# Mutating a minibinder against PqiC

The target is the membrane integrity-associated transporter subunit PqiC from a Xanthomonadales bacterium.

Target sequence: MKKLSIITLIFLLSGCSSSGKKSIDKLYFRFPEATKNSIDKKIEIKRPQAMGIIGNRPMVVQTKEGGLMQMQHHFWLDSPKVLLQNYLEDTLGKEDETNYVLSSTILNLEKDNNSAVVAIKFLLADKSGNTILNKTYKQQAQINGESISDFAHTAQRLINEIVAQLVDEIQ

Starting binder sequence: MFLEILKKIFSEPELRGVYQFRIYEGVALQYEKNKPVVVYVDLEDPDNAKEHKFKTIEEAIEFLIENGYAEKLKEAV

Backbone model:
Amino acid sequence: MKKLSIITLIFLLSGCSSSGKKSIDKLYFRFPEATKNSIDKKIEIKRPQAMGIIGNRPMVVQTKEGGLMQMQHHFWLDSPKVLLQNYLEDTLGKEDETNYVLSSTILNLEKDNNSAVVAIKFLLADKSGNTILNKTYKQQAQINGESISDFAHTAQRLINEIVAQLVDEIQ
Amino acid sequence: MFLEILKKIFSEPELRGVYQFRIYEGVALQYEKNKPVVVYVDLEDPDNAKEHKFKTIEEAIEFLIENGYAEKLKEAV
Repeated sequence: MKKLSIITLIFLLSGCSSSGKKSIDKLYFRFPEATKNSIDKKIEIKRPQAMGIIGNRPMVVQTKEGGLMQMQHHFWLDSPKVLLQNYLEDTLGKEDETNYVLSSTILNLEKDNNSAVVAIKFLLADKSGNTILNKTYKQQAQINGESISDFAHTAQRLINEIVAQLVDEIQ
Repeated sequence: MFLEILKKIFSEPELRGVYQFRIYEGVALQYEKNKPVVVYVDLEDPDNAKEHKFKTIEEAIEFLIENGYAEKLKEAV
């Protein structure tokens, strides 16, 4: 049952992707538009890390059996690691001289049934290495609609909400 | 027993593409280009992220056991 269900699900997803790919255009999605939030801290924003394929351009869906798969025709416009770095820089500012370092890891950025799931771990430290904040922000929301565009828009909103929470807490 | 199930899943000849099984937060097993890869991020040091490629799924599982992830493999499914 479990083995057959995993294989059947994988074949169905691959089969649908294979049979439809030759006639289906690829779609590319941005992260949300940033609103600059001036804060007193001058922060070096390091390139985020990500959990393997979460950091790749193809969008990711969780299978019924718990594994993640890449989609064949839906992509982030760039690596989520690059997009998140740019979004954070646009939000917090990019400074030549900094007193703090922000590190981050993308833990979830996937479609799970009819939900979008986003989780990002942030570590803010001063230049002496003292931890100011070390926290995982996770948001999950039901997707309103059935298209992958609906998933992408929901994920964009969750990213915006997560970063807004971060900004509020590091003021 | 969970290790045997995971071996069976990743040894299936019909698996293609890139798939990731999340073992737990910060640790996953991926199947890329016919080779297993362990993905690791240190949640207490987010800049410390690694990917380890192996020739066989058995070697990847052995690596996970050696690094103390054996109990989490039972819960990954």

All structures and effects on binding described here are computed predictions, not measurements.

## Step 1

Introduce Glu12Arg and Glu25Ser, and predicted binding declines. Binder loop residue Glu12 has no steady contact, while Glu25 rests against target Leu107, which a short serine may not reach. The variant has no reliable pose and is dropped.

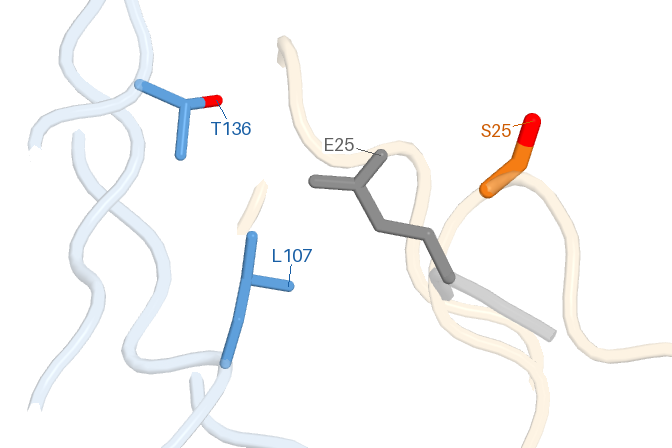
Glu25Ser on the parent's pose near target Leu107 and Thr136, with the old side chain gray, the new one orange and target residues blue. The close-ups each come from a single predicted structure, whose polar contacts are dashed; some don't hold up in repeat predictions, and the text doesn't count them.

## Step 2

Glu12Tyr and Glu44Trp modify the binder, and its predicted affinity falls. Binder loop residue Glu44 hydrogen-bonds to target Asn134, a role that bulky tryptophan may fill poorly. No dependable pose emerges, and the parent sequence stays.

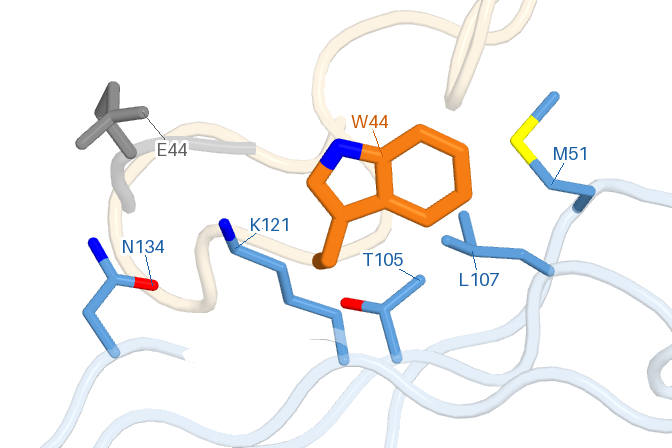
Glu44Trp on the parent's pose, near target Lys121 and Asn134.

## Step 3

Arg22Phe and Asp47Glu render the binder less sticky in the prediction. Arg22, on the binder's first strand, forms a salt bridge with target Glu110 and a hydrogen bond to the Leu107 backbone. Phenylalanine can supply neither, whereas glutamate keeps the charge that binder Asp47 offers target Lys46. The variant cannot be placed confidently and is discarded.

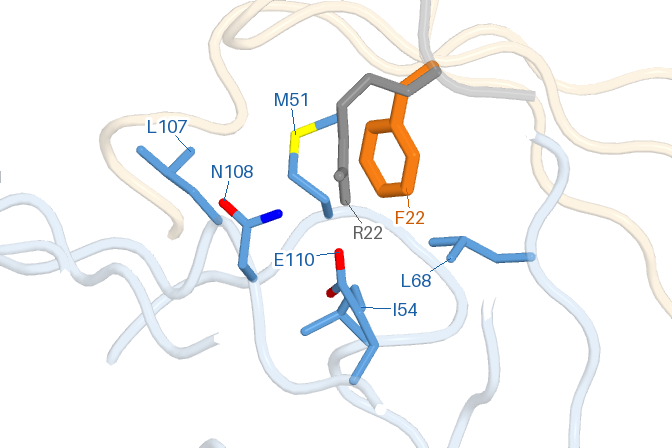
Arg22Phe on the parent's pose, near target Leu107 and Glu110.

## Step 4

Built from the parent sequence, the Arg22Lys and Val77Ile variant is predicted to be the weaker binder. The binder's terminal Val77 has no steady contact. Lysine keeps the charge at position 22 but lacks arginine's reach and broad hydrogen-bonding head, which may matter near target Glu110. The pose is uncertain, and neither mutation is kept.

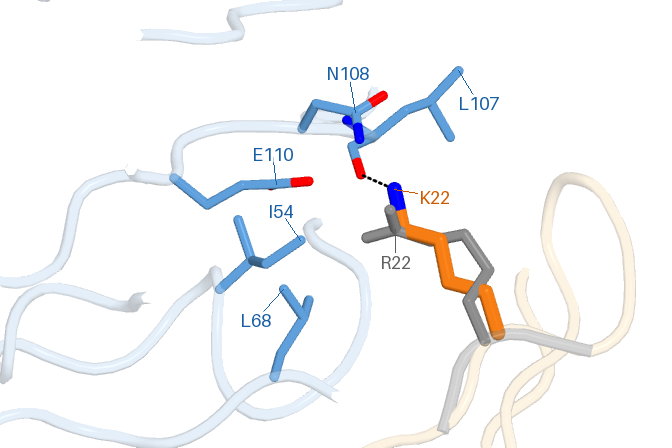
Arg22Lys near target Leu107, Asn108 and Glu110.

## Step 5

Make Gln30Val and Glu44Asp, and the result is a drop in predicted binding. Gln30, on the binder's second strand, lies against target Ile53 and hydrogen-bonds to its backbone. Valine cannot make that bond, and a shorter acid at binder position 44 may miss target Asn134. No trustworthy pose separates these possibilities, and the parent sequence stands.

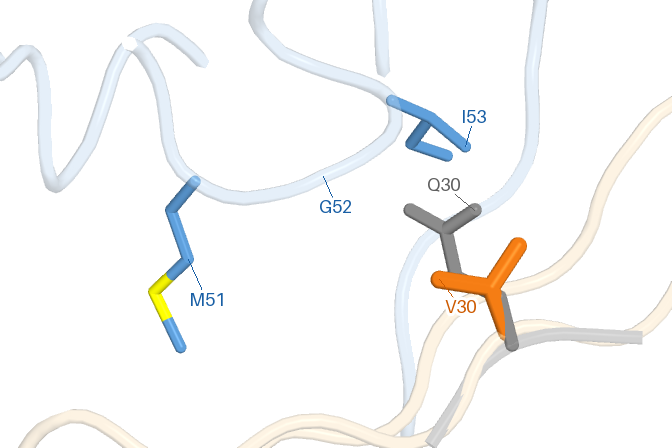
Gln30Val near target Met51, Gly52 and Ile53.

## Step 6

With Ala28Trp and Pro46Glu, modelled affinity falls. Binder Ala28 only grazes target Met51, while loop residue Pro46 sits against target Ser103, Ser104 and Leu123, its backbone bonded to Thr105. Tryptophan might crowd the first site, and glutamate brings charge and flexibility to the second. The variant finds no convincing pose and is set aside.

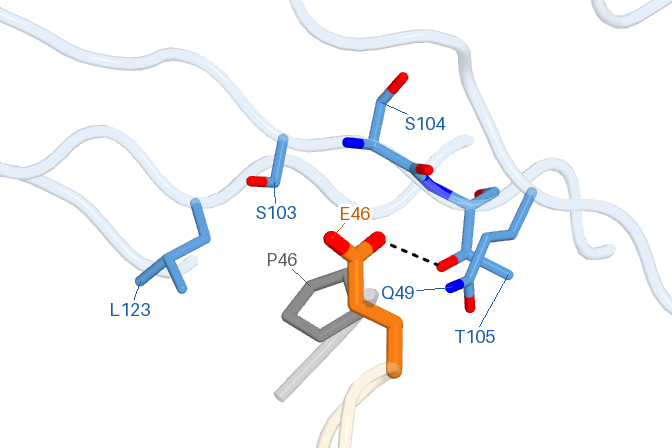
Pro46Glu near target Ser103, Ser104, Thr105 and Leu123.

## Step 7

Tyr19Phe, Arg22Phe and Val77Thr weaken the binder's predicted grip. On the binder's first strand, phenylalanine preserves the ring that Tyr19 lays against target Met69. Losing Arg22's salt bridge to target Glu110 is again a suspect, though without a reliable pose this is only inference. None is retained.

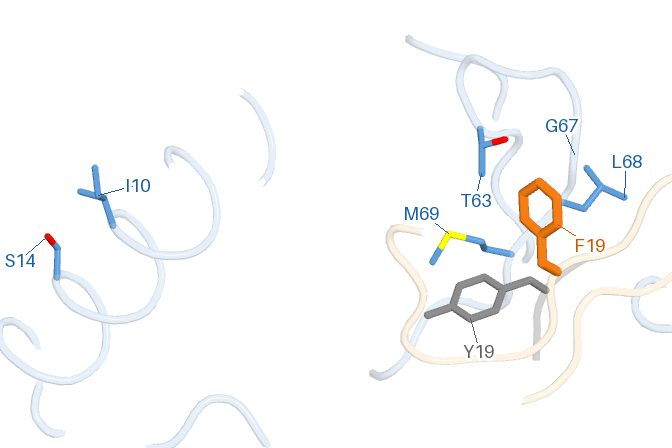
Tyr19Phe near target Thr63, Gly67 and Met69.

## Step 8

The variant carrying Glu12Pro and Asp47Glu is predicted to bind far more strongly than the parent sequence. Binder Glu47 keeps the salt bridge to target Lys46 but loses the hydrogen bond to Ser103, and Pro12 makes no steady contact. Elsewhere, binder Pro13 meets target Glu65, Gln20 bonds to the target's Ile53 backbone, and Val41 reaches target Gln49, while some other packing is lost.

These exchanges hardly explain so large a gain. Proline may stiffen its loop, but neither mutation is tested alone. Both enter the parent sequence.

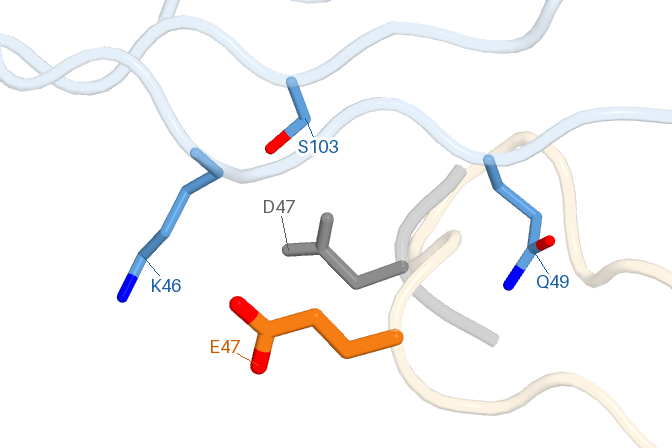
Asp47Glu near target Lys46, Gln49 and Ser103.

## Step 9

Introduce Gln20Val and Ala49Ser, and predicted binding declines sharply. Gln20, on the binder's first strand, pairs backbone to backbone with target Leu68, while its side chain hydrogen-bonds to the backbones of Met51 and Ile53. Valine cannot provide those side-chain bonds, a likelier problem than the small change at binder loop residue Ala49, beside target Gln49. No firm pose results, and both are dropped.

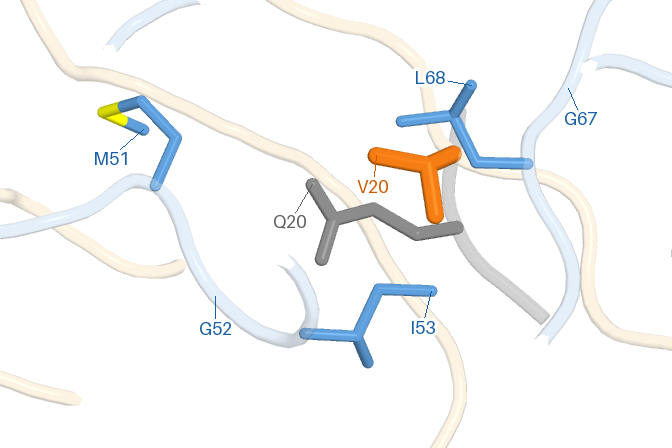
Gln20Val on the parent's pose, near target Met51, Ile53 and Leu68.

## Step 10

Ile9Tyr, Tyr24Lys and Leu43Tyr alter the binder, and its predicted affinity rises as the pose shifts. In the binder's first helix, Ile9 has no steady contact, but Tyr9 lies against target Thr63, Glu65 and Met69. Binder Leu43 touches target Thr105 and Lys121, whereas Tyr43 covers Gln49, Ala50, Met51 and Thr105, with a backbone hydrogen bond to the last. Binder position 24 stays out of contact.

Broad rings with polar tips plausibly suit these mixed polar and greasy surfaces. The shift also brings binder residues 14 to 16 against the target at Gln72 and Pro58, so the credit cannot be divided. All three mutations carry forward.

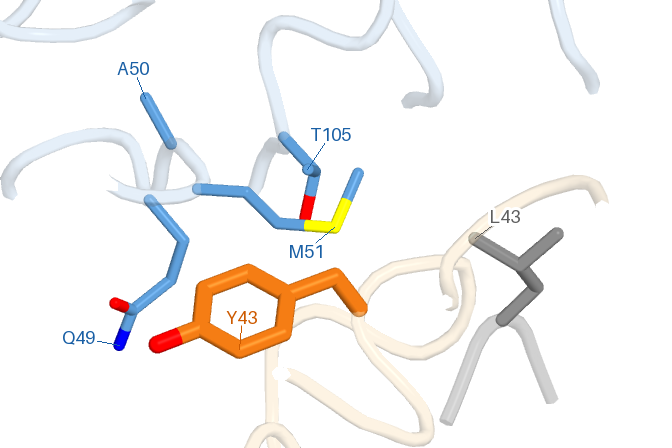
Leu43Tyr, with the old binder laid onto the new pose, near target Gln49, Ala50, Met51 and Thr105.

## Step 11

Tyr9His and Arg22Lys make the binder less sticky, by prediction. In this variant, binder His9 loses tyrosine's contacts with target Thr63, Glu65 and Met69. Binder Lys22 keeps neither arginine's packing on target Leu68 nor its salt bridge to Glu110, suggesting that positive charge alone is not enough there. The parent sequence is unchanged.

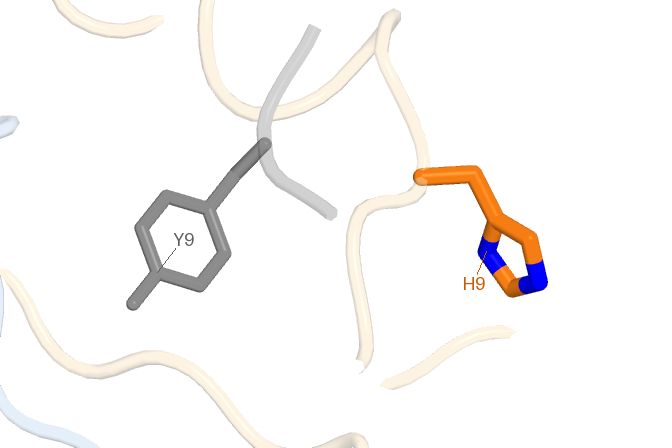
Tyr9His, with the old binder laid onto the new pose and no target residue close enough to draw.

## Step 12

Derived from the parent sequence, the Tyr19Phe, Glu44Pro and Glu47Asp variant is expected to be a much weaker binder. Binder Phe19 only brushes target Leu68 and Met69, and Pro44 loses Glu44's backbone hydrogen bond to target Lys121. Binder Asp47 forms a salt bridge with target Lys46, replacing Glu47's contacts with Ser103 and Leu123 in the current pose. Binder Tyr43 also slips off target Gln49 and Ala50. The new salt bridge apparently cannot offset these scattered losses, and the variant is discarded.

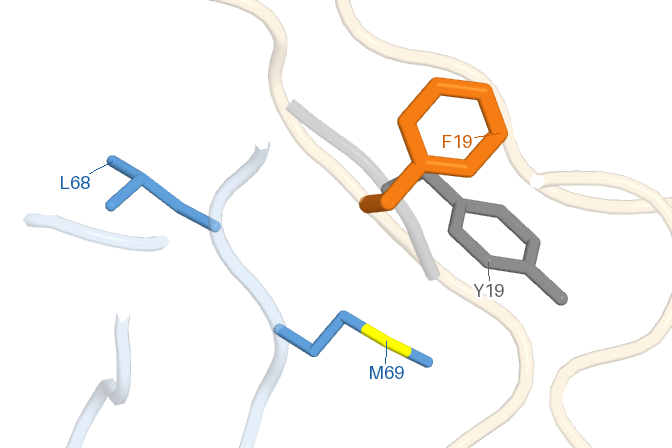
Tyr19Phe near target Leu68 and Met69.

## Step 13

Bring in Glu14Asn and Arg16Thr, and computed binding drops steeply. Binder loop residue Glu14 meets target Gln72 through its backbone, which asparagine could also do. Binder Arg16 stretches across target Pro58, Gln70, Met71, Gln72 and Phe75, with hydrogen bonds to the Gln70 and Met71 backbones. Threonine is probably too short to cover that surface. No credible pose remains, and neither mutation survives.

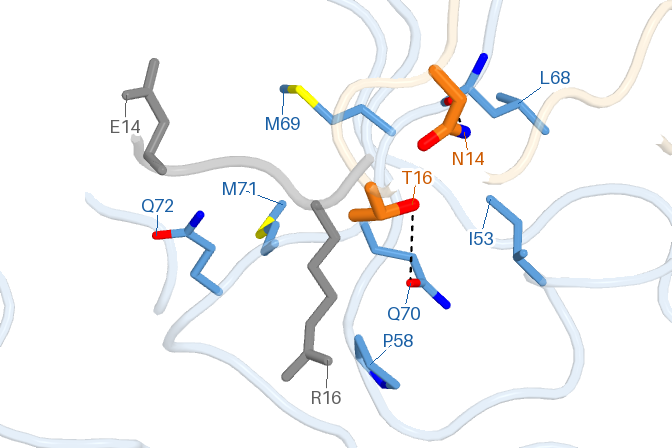
Arg16Thr and Glu14Asn near target Pro58, Gln70, Met71 and Gln72.

## Step 14

Pro13Leu and Gln20Glu are applied, and predicted affinity falls a long way. Binder Pro13 scarcely touches target Gln72, though it may shape its loop. Glutamate matches binder Gln20 in size but cannot donate a side-chain hydrogen bond to the target's Met51 backbone, and it puts charge beside Ile53 and Leu68. As with valine in step 9, the pose is unreliable and the missing amide is a plausible cause. The parent sequence stays.

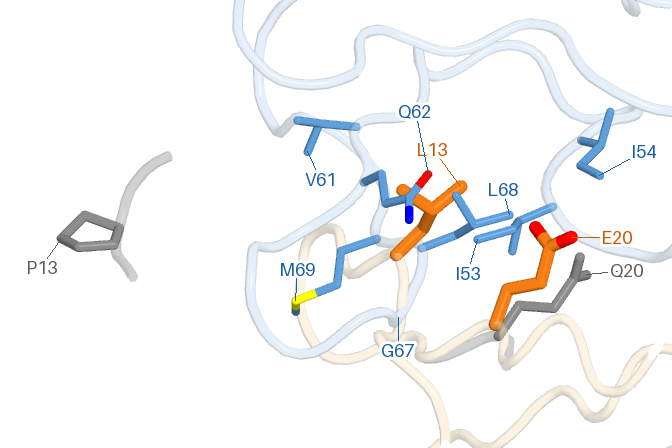
Gln20Glu and Pro13Leu on the parent's pose, near target Ile53, Leu68 and Met69.

## Step 15

Leu15Thr and Tyr40His leave the binder far less sticky in the model. Binder loop residue Leu15 rests on target Met69, and Tyr40, on the binder's third strand, covers target Met51 and Gly52. Both replacements are smaller and more polar, so either could weaken packing against methionine. The variant lacks a dependable pose and is dropped.

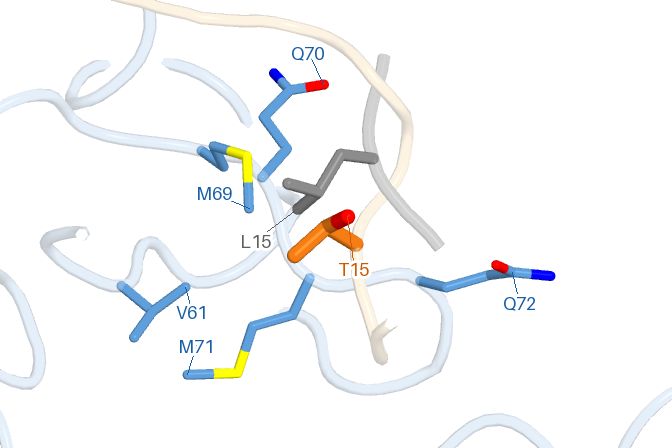
Leu15Thr near target Met69, Gln70 and Gln72.

## Step 16

Made from the parent sequence, the Tyr9His and Pro12Asn variant is predicted to be the stronger binder. Binder His9 retains the packing on target Thr63 and Met69 and now hydrogen-bonds to Glu65. Binder position 12 still has no steady contact, and Leu15 loses its backbone bond to target Gln72.

A ring that can donate a hydrogen bond seems well matched to this patch. Yet the same histidine makes no steady contact in step 11, alongside Arg22Lys, so its value appears to depend on the rest of the binder. Both mutations join the parent sequence.

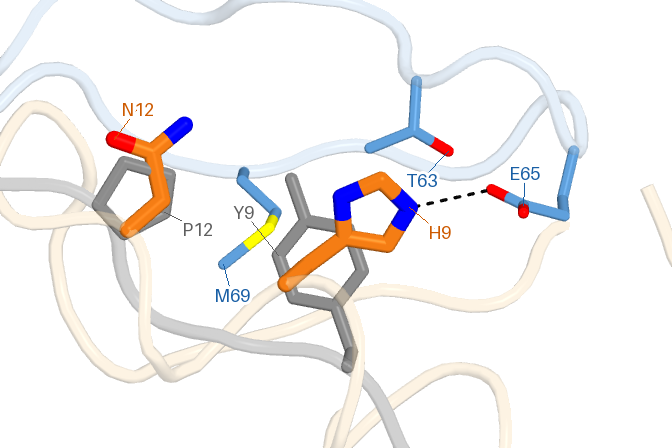
Tyr9His and Pro12Asn, with the old binder laid onto the new pose, near target Thr63, Glu65 and Met69.

## Step 17

Introduce His9Val, Glu14Lys and Tyr43Asn, and predicted binding suffers a large decline. The pose shifts, and all three binder positions lose contact: 9 with target Thr63, Glu65 and Met69, 14 with Gln72, and 43 with Gln49 to Met51 and Thr105. Binder helix residues Ile5, Lys8 and Phe10 also lose contacts. Removing both rings may undo the arrangement reached in step 10. None is kept.

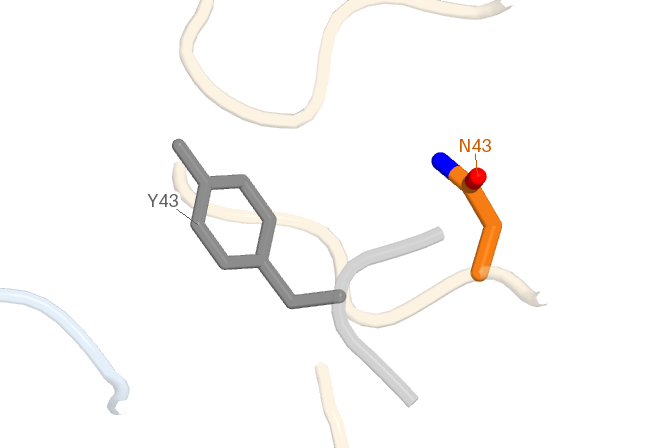
Tyr43Asn, with the old binder laid onto the new pose and no target residue close enough to draw.

## Step 18

Arg22Thr, Tyr40Phe and Pro46Met modify the binder, and its expected affinity falls. Binder Phe40 still covers target Met51 and Gly52. Binder Met46 keeps proline's contacts with target Ser103 and Ser104 and extends to Lys121, Phe122 and Leu123. Binder Thr22, however, loses arginine's hold on target Gly66, Leu68 and Glu110, which may outweigh the added packing. The parent sequence stands.

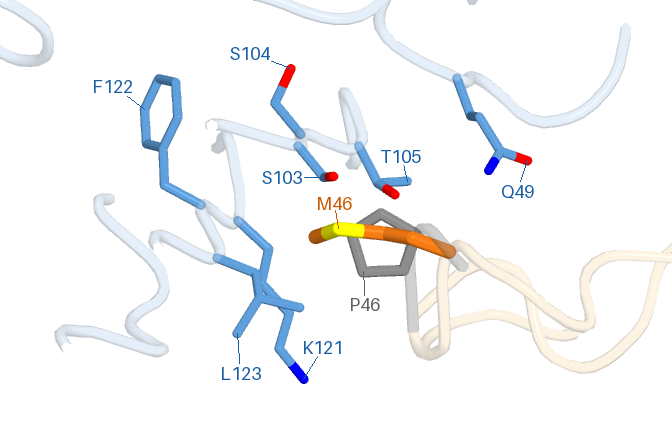
Pro46Met near target Ser103, Ser104, Lys121, Phe122 and Leu123.

## What PqiC wants from a binder

The best design comes from step 16. It carries Ile9His, Glu12Asn, Tyr24Lys, Leu43Tyr and Asp47Glu, has a confidently modelled interface, and is predicted to bind far better than the start.

Final binder sequence: MFLEILKKHFSNPELRGVYQFRIKEGVALQYEKNKPVVVYVDYEDPENAKEHKFKTIEEAIEFLIENGYAEKLKEAV

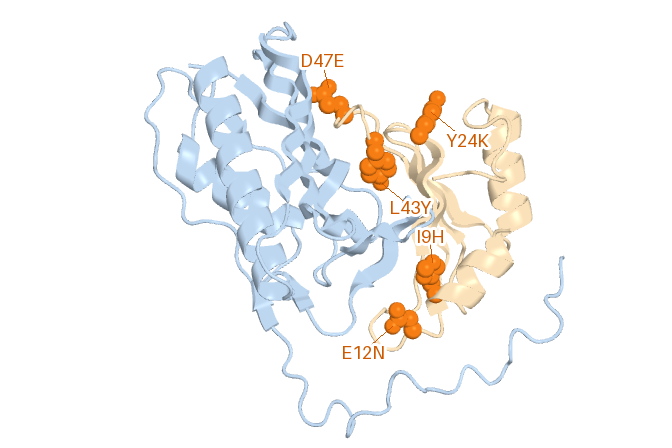
The final complex, with the target pale blue, the binder pale orange and side chains that differ from the start as orange spheres.

Every step combines mutations, so these preferences are inferences. On the binder's first strand, the predictions favor glutamine at 20 to hydrogen-bond to the target's Met51 backbone, and arginine at 22 to reach target Glu110. Every variant replacing either is predicted to bind less well, even with lysine at 22. Binder Tyr19 packs on target Met69 and, in the final design, hydrogen-bonds to Thr63 and the Gly67 backbone.

Around this strand, the predictions favor a polar ring at binder position 9 against target Thr63, Glu65 and Met69, leucine at 15 against target Met69, and a long arginine at 16 along target Gln70 to Gln72. They also favor aromatic rings at binder positions 40 and 43 over target Met51, with Pro46 and Glu47 in the binder loop beside target Ser103 and Leu123.

The predictions argue against shrinking these packing side chains, putting an acid at binder position 20, or giving up the Glu110 salt bridge in exchange for packing elsewhere.